# Antibody Fv designs against a Robertkochia DUF2007 protein

The starting design was an antibody Fv set against a largely helical surface of a DUF2007 domain-containing protein from Robertkochia. All structures and binding outcomes here were predicted by a model, and experiments might show something different.

Target sequence, possibly one domain of the protein: MSEASYEHLFTGSEVKVILLKEHLKKFDIIPVTRNESESGRVAGFAPAVFNQIQVFVHKDELEKSRAVLENLQHELDNLPQE

Starting Fv: VH: QVQLKQSDAELVKPGASVKISCKASGYSFTYYQIHWVKQKPEQGLDWIGYIWAGAGLIKYNEKFKDKVTLTADKSSSTASMHLNSLTSEDSAVYFCKRDGIELSYWGQGTTLTVSS VL: DILMTQSHKFMSTSVGDRVSITCKASQDVRNRLAWYQQKPGRSPKVLIYSATSRATGVPDRFTGSGSGTDFTLTISNVQSEDLTDYFCQQRYSLPFTFGVGTKLELK

Backbone model:
């Protein structure tokens, strides 16, 4: 229900998500996060994507959040993939 | 549409200081970094640094940190680059740009000539 | 600093030819490589981003390839307007460094 107004922005390691959230906060954007690593515990699954966190923002903030993400890309690239 | 309008060409004497401005329009100025690039005649490009007004962040190429100071005025959507202690090595075209992965918007360039 | 090397400052070609411009990074830059075109008196224009992705509005005769340290911009069916300067830039690590450029000239 509430996720119907939220859009996916980014998926990455905890360290990357922390950095992204710190920058989004400077622009008064508070995302919702979801731990994706648990998907591999569903019966019959191939190896899971470990320690990946999905980041969602309200659809009204998506364009601005993409701008922040785009400008942060080189710092994200230089962080561990965990 | 996104536009970056730079200040006019400058002719200055060695030892002087200069400010090159870059006025942004057509987008949310504070959300994007403004990068600065130096191009000497028949030379490649040198990345100088960026200012990210909304994040309160500035980064310099170590090569330019004692030469250049970057500022931004959010109310006028204007980024500025201040160059000090000018020498002939500072003669170049200077570009501002709103950086991006897929799209990159460049100012028209500002020619600085330092003439003894 | 990551050194970006374009081994040829000048390359001669003819309209209709296929030409490849190379760029080598001194260390791994992943796919964080851009190609720019610059015409005299103009600002640079991005052609390729993320090593292989064509920017919006760029003709499909421009193709980027490579990853890591070795990158190539290929221009198929060269047009007269393509006879100008091309730079690579790594966007992986600050400072974002450029190659010195390759000027494509009429043979």
């Amino acid at each position: 229900m509430s996720e119907a107004s939220y859009e996916h922005l980014f998926t990455g390691s905890e360290v990357k998500v922390i950095l992204l959230k710190e920058h989004l906060k400077k622009f008064d954007i508070i995302p919702v996060t979801r731990n994706e690593s648990e998907s591999g515990r569903v019966a019959g699954f191939a190896p899971a994507v470990f320690n990946q966190i999905q980041v969602f923002v309200h659809k009204d903030e998506l364009e601005k959040s993409r701008a922040v993400l785009e400008n942060l890309q080189h710092e994200l690239d230089n962080l561990p993939q965990e | 549409q996104v536009q970056l309008k730079q200040s006019d060409a400058e002719l200055v004497k060695p030892g002087a200081s200069v400010k090159i401005s870059c006025k942004a329009s057509g987008y949310s100025f504070t959300y994007y970094q403004i990068h600065w690039v130096k191009q000497k005649p028949e030379q490649g490009l040198d990345w100088i640094g960026y200012i990210w007004a909304g994040a309160g962040l500035i980064k310099y190429n170590e090569k330019f940190k004692d030469k250049v100071t970057l500022t931004a005025d959010k109310s006028s959507s204007t980024a500025s680059m201040h160059l000090n202690s000018l020498t002939s090595e500072d003669s170049a075209v200077y570009f501002c740009k709103r950086d991006g992965i897929e799209l990159s918007y460049w100012g028209q360039g500002t020619t600085l000539t330092v003439s003894s | 600093d990551i050194l970006m090397t374009q081994s040829h400052k000048f390359m001669s070609t003819s309209v209709g030819d296929r030409v490849s411009i190379t760029c080598k990074a001194s260390q791994d830059v992943r796919n964080r490589l851009a190609w720019y075109q610059q015409k005299p008196g103009r600002s640079p224009k991005v052609l390729i981003y993320s090593a292989t992705s064509r920017a919006t509005g760029v003709p499909d005769r421009f193709t980027g390839s490579g990853s890591g340290t070795d990158f190539t911009l290929t221009i198929s069916n060269v047009q007269s307007e393509d006879l100008t300067d091309y730079f690579c830039q790594q966007r992986y690590s600050l400072p974002f460094t450029f190659g010195v450029g390759t000027k494509l000239e009429l043979k």

Residues are numbered sequentially along each chain, without an antibody numbering scheme.

Heavy-chain W52 lay against target H23, F27, V68, N71 and L72, with heavy-chain Y31 and A55 also on F27. Heavy-chain Q33 hydrogen-bonded to target N71, and heavy-chain I101 to target E70. Further along, light-chain L94 and F96 rested on target H74, while light-chain R30, R32 and Y92 gathered around target D77.

Each design was made from, and compared with, the best one so far, called the parent.

## 1. Heavy-chain T30→K and E102→K

Heavy-chain T30, in CDR-H1, only grazed target F27, and E102, in CDR-H3, had no stable contact. With lysine at both positions, the design was more likely to bind, by the model, and became the parent.

Heavy-chain K30 still only grazed F27, while K102 came just within reach of target E70. Added positive charge may suit a surface carrying E70, E75 and D77, though neither mutation was tested alone.

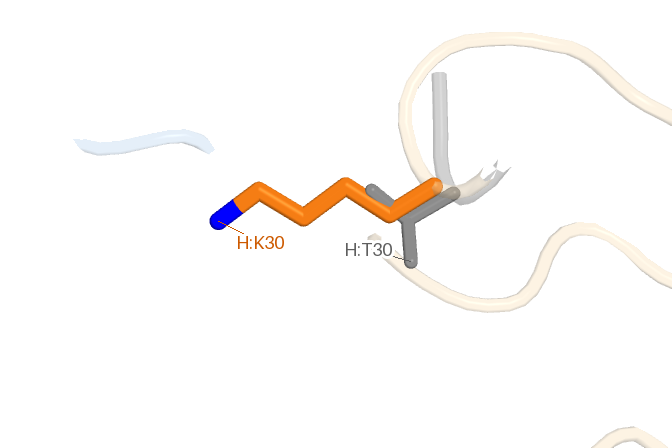
Heavy-chain T30→K, with the old side chain gray and the new one orange; target residues, blue in these close-ups, are too distant to be drawn here. In every panel, a dashed line is a polar contact in that particular model; the description keeps to bonds found in a majority of the models.

## 2. Heavy-chain G54→L

Heavy-chain G54, in CDR-H2, sat at the fringe of target K26 and F27. Leucine there brought a large predicted loss, and the parent was kept.

The model could not place this Fv on the target with confidence, so there were no contacts to interpret. The loop may need glycine's backbone freedom, or may have no room for a side chain.

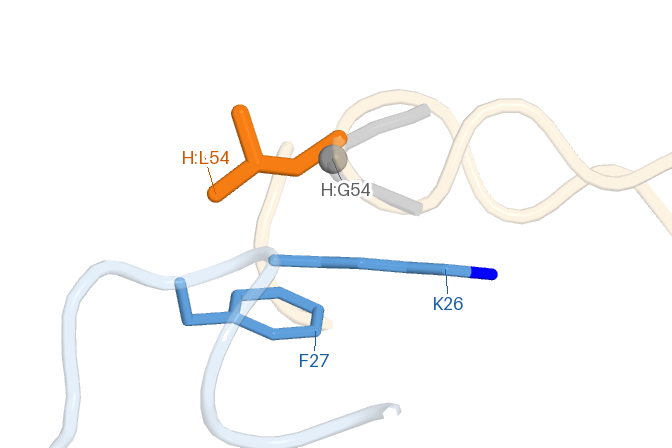
Heavy-chain G54→L with target K26 and F27.

## 3. Light-chain R91→F and Y92→F

In CDR-L3, light-chain R91 brushed target H74, while Y92 lay against target D77 and made a backbone hydrogen bond with N78. Predicted binding was essentially unchanged, so the parent stayed.

Light-chain F91 remained marginal. F92 kept the tyrosine's contacts and also leaned on N78, suggesting that the hydroxyl had contributed little.

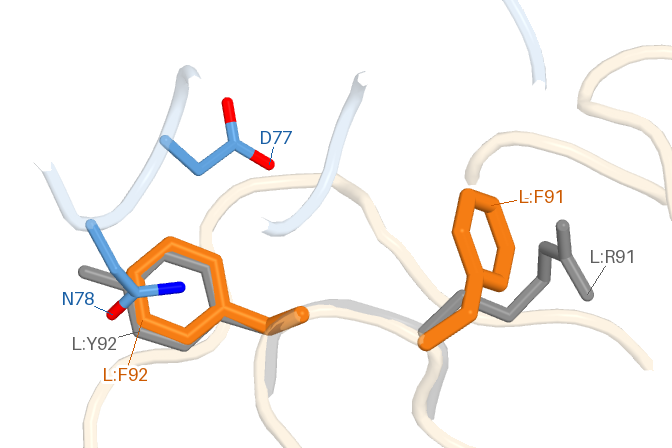
Light-chain R91→F and Y92→F with target D77 and N78.

## 4. Heavy-chain W52→N and G54→H

Heavy-chain W52 spanned target H23, F27, V68, N71 and L72, and G54 was barely in contact with K26 and F27. By the model, the double mutant was far less likely to bind, and it was dropped.

No reliable pose emerged. Asparagine could hardly cover the largely nonpolar patch under the tryptophan, but replacing G54 alone had already been very costly, so the share due to W52→N is unknown.

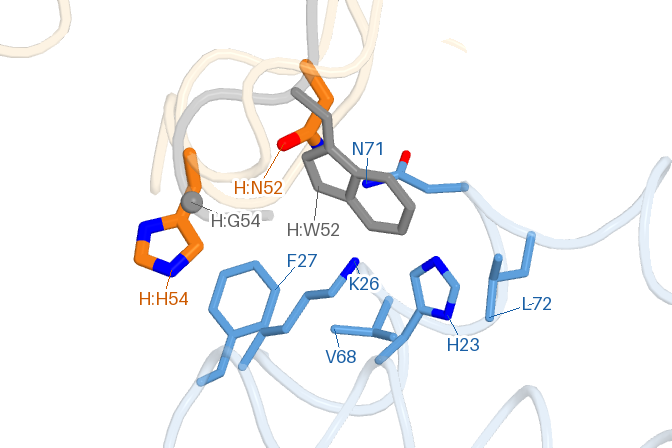
Heavy-chain W52→N and G54→H with target H23, K26, F27, V68, N71 and L72.

## 5. Light-chain R30→N and R91→L

In the parent, light-chain R30 of CDR-L1 formed a salt bridge with target D77 and a hydrogen bond to its backbone. Light-chain R91 only skimmed target H74. The pair gave neither a predicted gain nor a loss and was not carried forward.

Light-chain N30 had no lasting contact, L91 stayed peripheral, and heavy-chain Y50 settled against H74. Either the R30 salt bridge was dispensable, perhaps because light-chain R32 also paired with D77, or the other changes offset its loss.

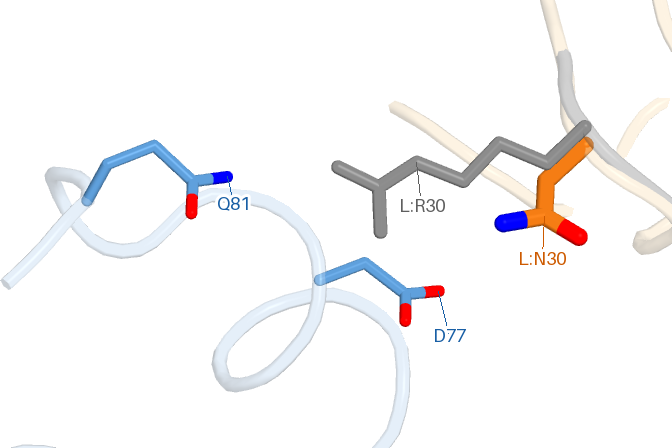
Light-chain R30→N with target D77 and Q81.

## 6. Heavy-chain Y31→I and light-chain L94→D

Heavy-chain Y31, in CDR-H1, rested on target F27 and K64, and light-chain L94, in CDR-L3, on target H74. The predicted loss was large, and the parent remained.

Heavy-chain I31 still reached both partners, but light-chain D94 hardly met H74. Trading a nonpolar contact for a carboxylate near an acidic stretch could have hurt, as could losing the aromatic ring beside F27.

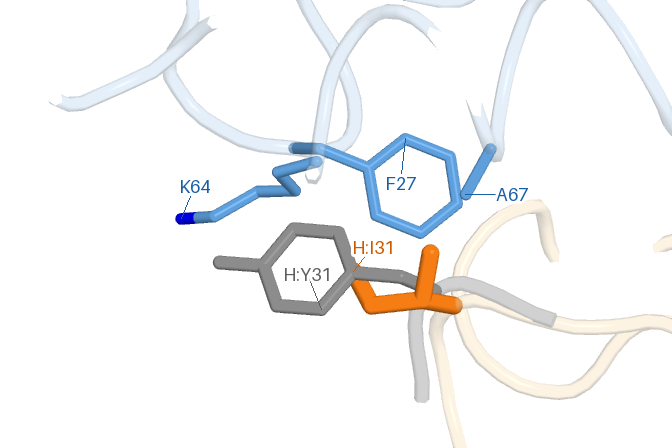
Heavy-chain Y31→I with target F27, K64 and A67.

## 7. Heavy-chain Y31→N and K102→T

Heavy-chain Y31 lay on target F27 and K64, while K102 just reached target E70. This design was much less likely to bind, by the model, and was set aside.

Heavy-chain N31 kept K64 but lost F27, and T102 made no persistent contact. Both uncovering F27 and removing the positive charge near E70 were plausible causes.

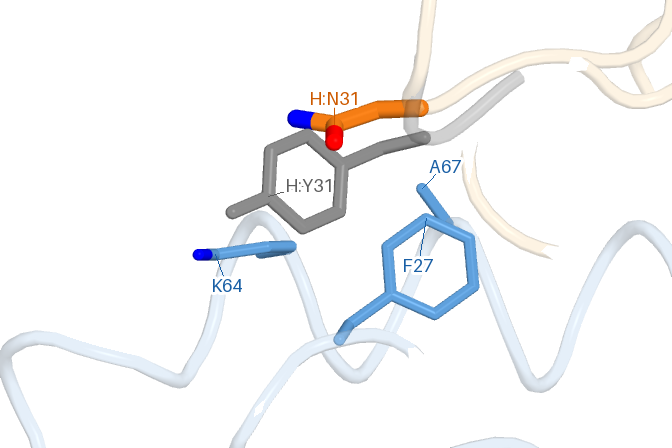
Heavy-chain Y31→N with target F27, K64 and A67.

## 8. Light-chain R91→L and Y92→L

Light-chain R91 was at the edge of target H74, and Y92 pressed on target D77 with a backbone hydrogen bond to N78. The two leucines yielded a predicted gain, making this design the parent.

Light-chain L92 kept those contacts and added a backbone hydrogen bond with H74, while L91 stayed marginal. Elsewhere, heavy-chain A55 gained a backbone hydrogen bond with target K26, and heavy-chain I101 left target Q73. The leucines may have let CDR-L3 sit better against the helix. R91→L had also appeared in the neutral design 5, which hints at Y92→L without isolating it.

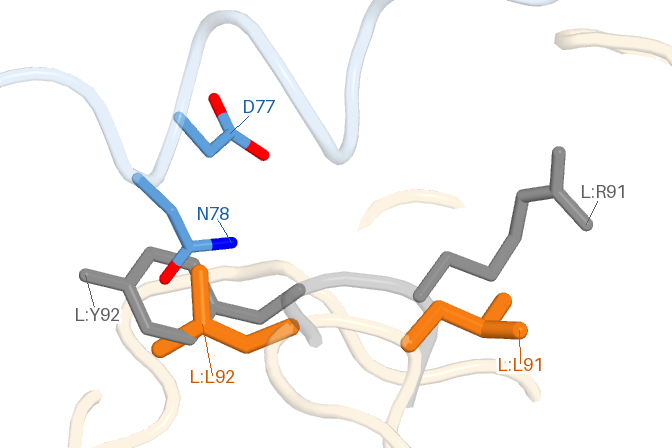
Light-chain R91→L and Y92→L with target D77 and N78.

## 9. Heavy-chain Y32→H and A55→Q

Heavy-chain Y32, in CDR-H1, covered target A67. A55, in CDR-H2, touched target F27 and made a backbone hydrogen bond with K26. A large predicted loss followed, leaving the parent in place.

Heavy-chain H32 kept A67 and hydrogen-bonded to target N71. Q55 hydrogen-bonded to target H23 and lay against H23, K26 and F27, but lost the backbone bond to K26. Heavy-chain W52 also came off F27, so the new polar contacts may have come at the expense of more valuable aromatic packing.

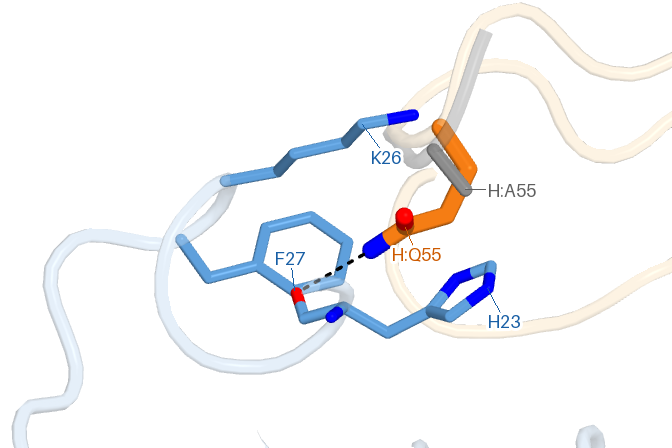
Heavy-chain A55→Q with target H23, K26 and F27.

## 10. Heavy-chain D99→H

Heavy-chain D99, in CDR-H3, made only glancing contact with target E70 and N71. Histidine made the Fv more likely to bind, by the model, and this became the parent.

Heavy-chain H99 packed against N71, I101 regained target Q73, and K102 formed a backbone hydrogen bond with E70. The gain belonged to this single mutation, probably because it removed a negative charge near E70 and supplied a ring to rest on N71.

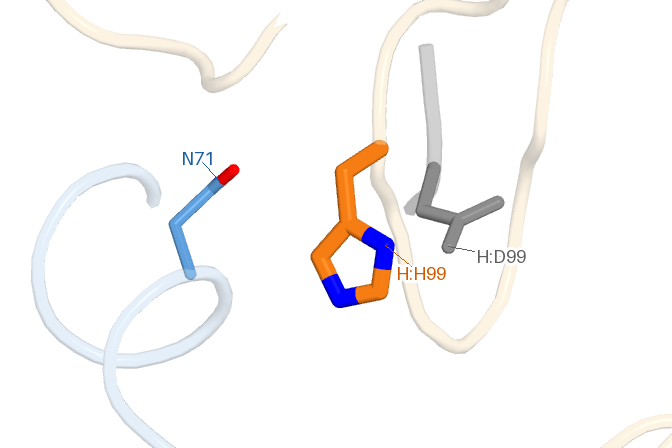
Heavy-chain D99→H with target N71.

## 11. Heavy-chain Q33→E and L57→E

Heavy-chain Q33, in CDR-H1, lay against target N71, with hydrogen bonds involving each residue's backbone. L57, in CDR-H2, brushed target H23 and K26. The model rated the design about as likely to bind as the parent, which was retained.

Heavy-chain E33 stayed on N71 but lost the bond to that residue's backbone. Heavy-chain E57 hydrogen-bonded to H23, and Y50 to target H74. Both glutamates sat near target E75, so repulsion may have cancelled the benefit of the new bonds.

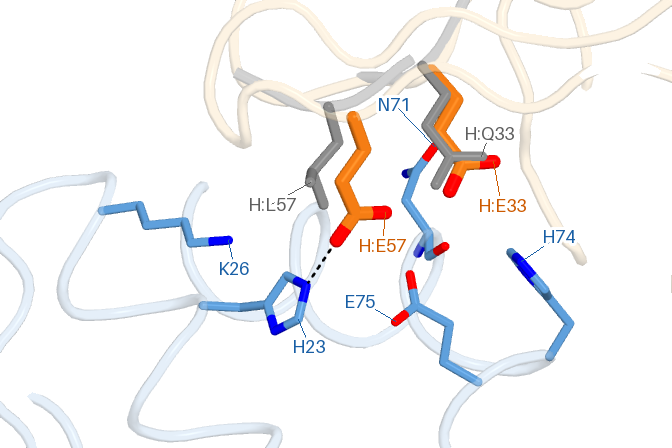
Heavy-chain Q33→E and L57→E with target H23, K26, N71, H74 and E75.

## 12. Heavy-chain Y31→M and light-chain R32→Y

Heavy-chain Y31 contacted target F27 and K64. Light-chain R32, in CDR-L1, lay along target Q73 and formed a salt bridge with D77. The result was a predicted loss, and neither mutation was kept.

Heavy-chain M31 held its partners and added target A67 and a backbone hydrogen bond with N71. Light-chain Y32 lay on D77 and hydrogen-bonded to it, but gave up the salt bridge and Q73. Light-chain L92 gained packing on target N78, whereas heavy-chain Y50, W52 and K102 lost contacts with target H74, L72 and E70, respectively. Losing the charge pair or the ring at heavy-chain 31 could have been responsible.

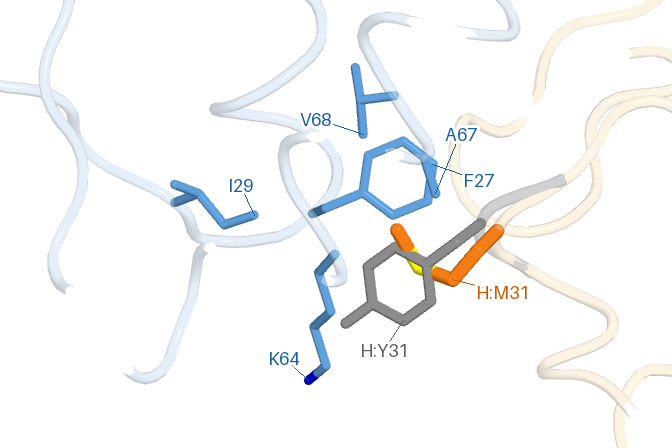
Heavy-chain Y31→M with target F27, I29, K64, A67 and V68.

## 13. Heavy-chain Q33→R and G100→L

Heavy-chain Q33 was hydrogen-bonded to target N71, and G100, in CDR-H3, only skirted target E70. By the model, binding became far less likely, so the parent stood.

Heavy-chain R33 kept the N71 contacts and added a salt bridge to target E75. Heavy-chain Y50 traded packing on target H74 for a hydrogen bond to E75, and Y31 gained a backbone bond with N71. However, heavy-chain L100 found no stable partner, and K102 lost its bond to E70. Replacing the glycine may have distorted CDR-H3, although the arginine could also have contributed.

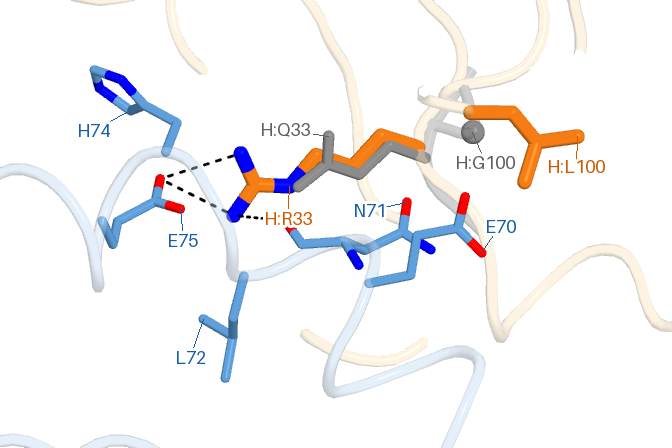
Heavy-chain Q33→R and G100→L with target E70, N71, L72, H74 and E75.

## 14. Heavy-chain A55→W and light-chain S93→L

Heavy-chain A55 sat against target F27, and light-chain S93, in CDR-L3, scarcely reached target N78. The larger side chains produced a predicted loss and were discarded.

Light-chain L93 packed on N78, while heavy-chain W55 lay on target H23 and K26 instead of F27. As in design 9, a larger residue at 55 coincided with disturbed packing on F27, suggesting that a small one fits better.

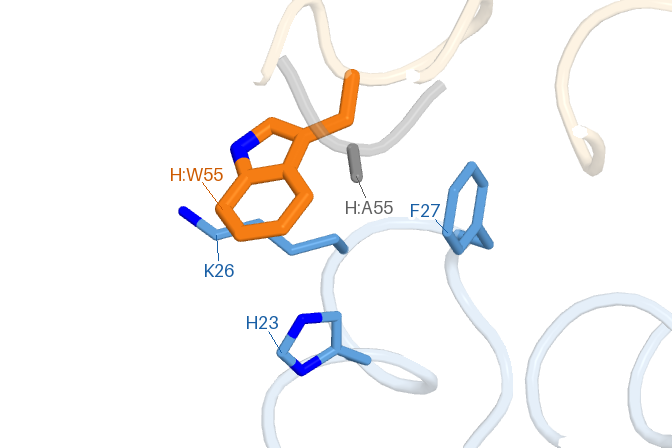
Heavy-chain A55→W with target H23, K26 and F27.

## 15. Heavy-chain Y32→L and G54→P

Heavy-chain Y32 rested on target A67, and G54 lightly touched K26 and F27. The model found this pair much less likely to bind, and the parent was kept.

Heavy-chain L32 contacted A67 and target N71, and P54 met F27, while K102 lost its backbone bond to target E70. These contacts do little to explain so large a drop. It fit the earlier sensitivity of G54, though Y32→L may have added to it.

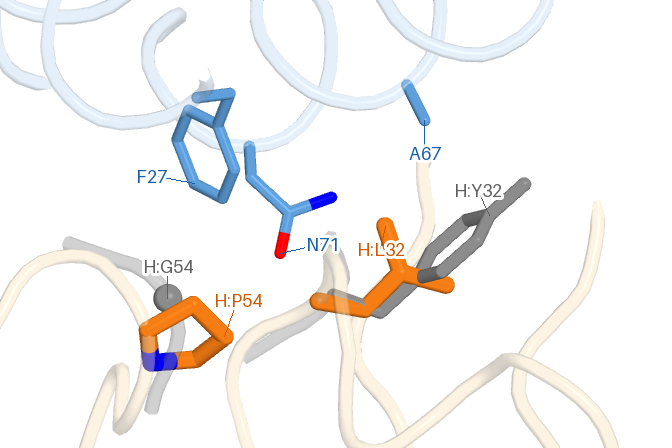
Heavy-chain Y32→L and G54→P with target F27, A67 and N71.

## 16. Heavy-chain I101→R

Heavy-chain I101, in CDR-H3, lay against target E70 and Q73 and made a backbone hydrogen bond with E70. Arginine left predicted binding about level and was not adopted.

Heavy-chain R101 kept both interactions with E70 but formed no salt bridge and lost Q73, and K102 lost its bond to E70. The preserved backbone bond may matter more here than the side chain.

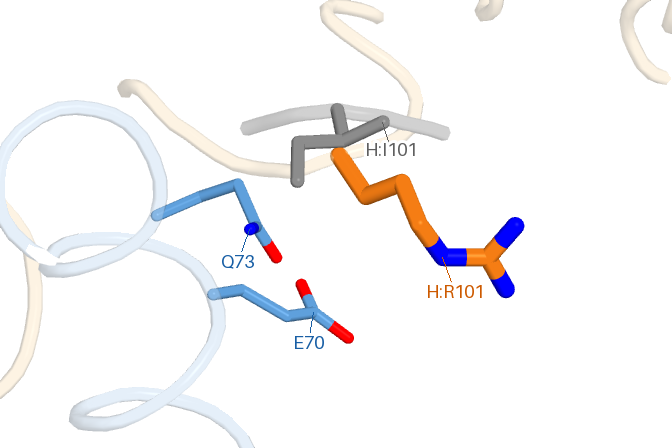
Heavy-chain I101→R with target E70 and Q73.

## The best design and what the target favors

Design 10 was the best overall, carrying heavy-chain T30→K, D99→H and E102→K and light-chain R91→L and Y92→L. By the model, it was far more likely to bind than the starting Fv, and its interface was predicted with confidence.

Final sequence: VH: QVQLKQSDAELVKPGASVKISCKASGYSFKYYQIHWVKQKPEQGLDWIGYIWAGAGLIKYNEKFKDKVTLTADKSSSTASMHLNSLTSEDSAVYFCKRHGIKLSYWGQGTTLTVSS VL: DILMTQSHKFMSTSVGDRVSITCKASQDVRNRLAWYQQKPGRSPKVLIYSATSRATGVPDRFTGSGSGTDFTLTISNVQSEDLTDYFCQQLLSLPFTFGVGTKLELK

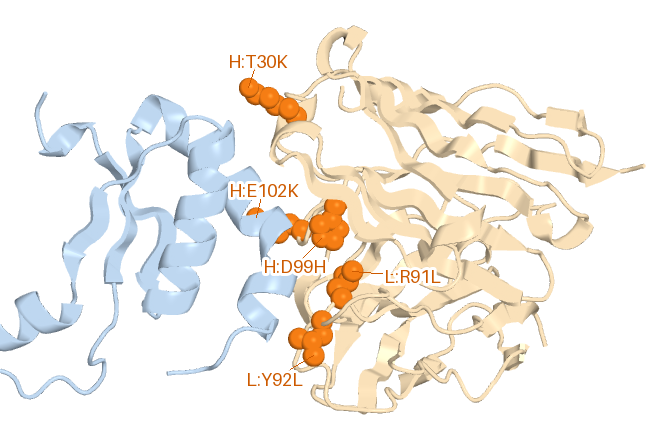
The whole final complex, with the target pale blue, the Fv pale orange and side chains that differ from the start shown as orange spheres.

Around target F27, the predictions favored aromatic heavy-chain Y31, Y32 and W52, a small residue at 55 and glycine at 54. Every design that altered one of these fared worse, although only G54 was changed alone.

At target E70 and N71, they favored histidine over aspartate at heavy-chain 99. The best design also had Q33 hydrogen-bonding to N71, glycine at 100, and backbone bonds from 101 and K102 to E70. Position 101 accepted isoleucine or arginine.

Around target H74, D77 and N78, the favored arrangement combined leucines at light-chain 91 and 92, packing on H74 by light-chain L94 and F96 and heavy-chain Y50, and a salt bridge from light-chain R32 to D77. Light-chain R30 appeared more replaceable.

The predictions argued against acidic residues near target E70, replacing the glycines at heavy-chain 54 and 100, and bulk that disturbs packing on target F27. Extra hydrogen bonds or salt bridges brought no predicted gain in designs where existing packing gave way.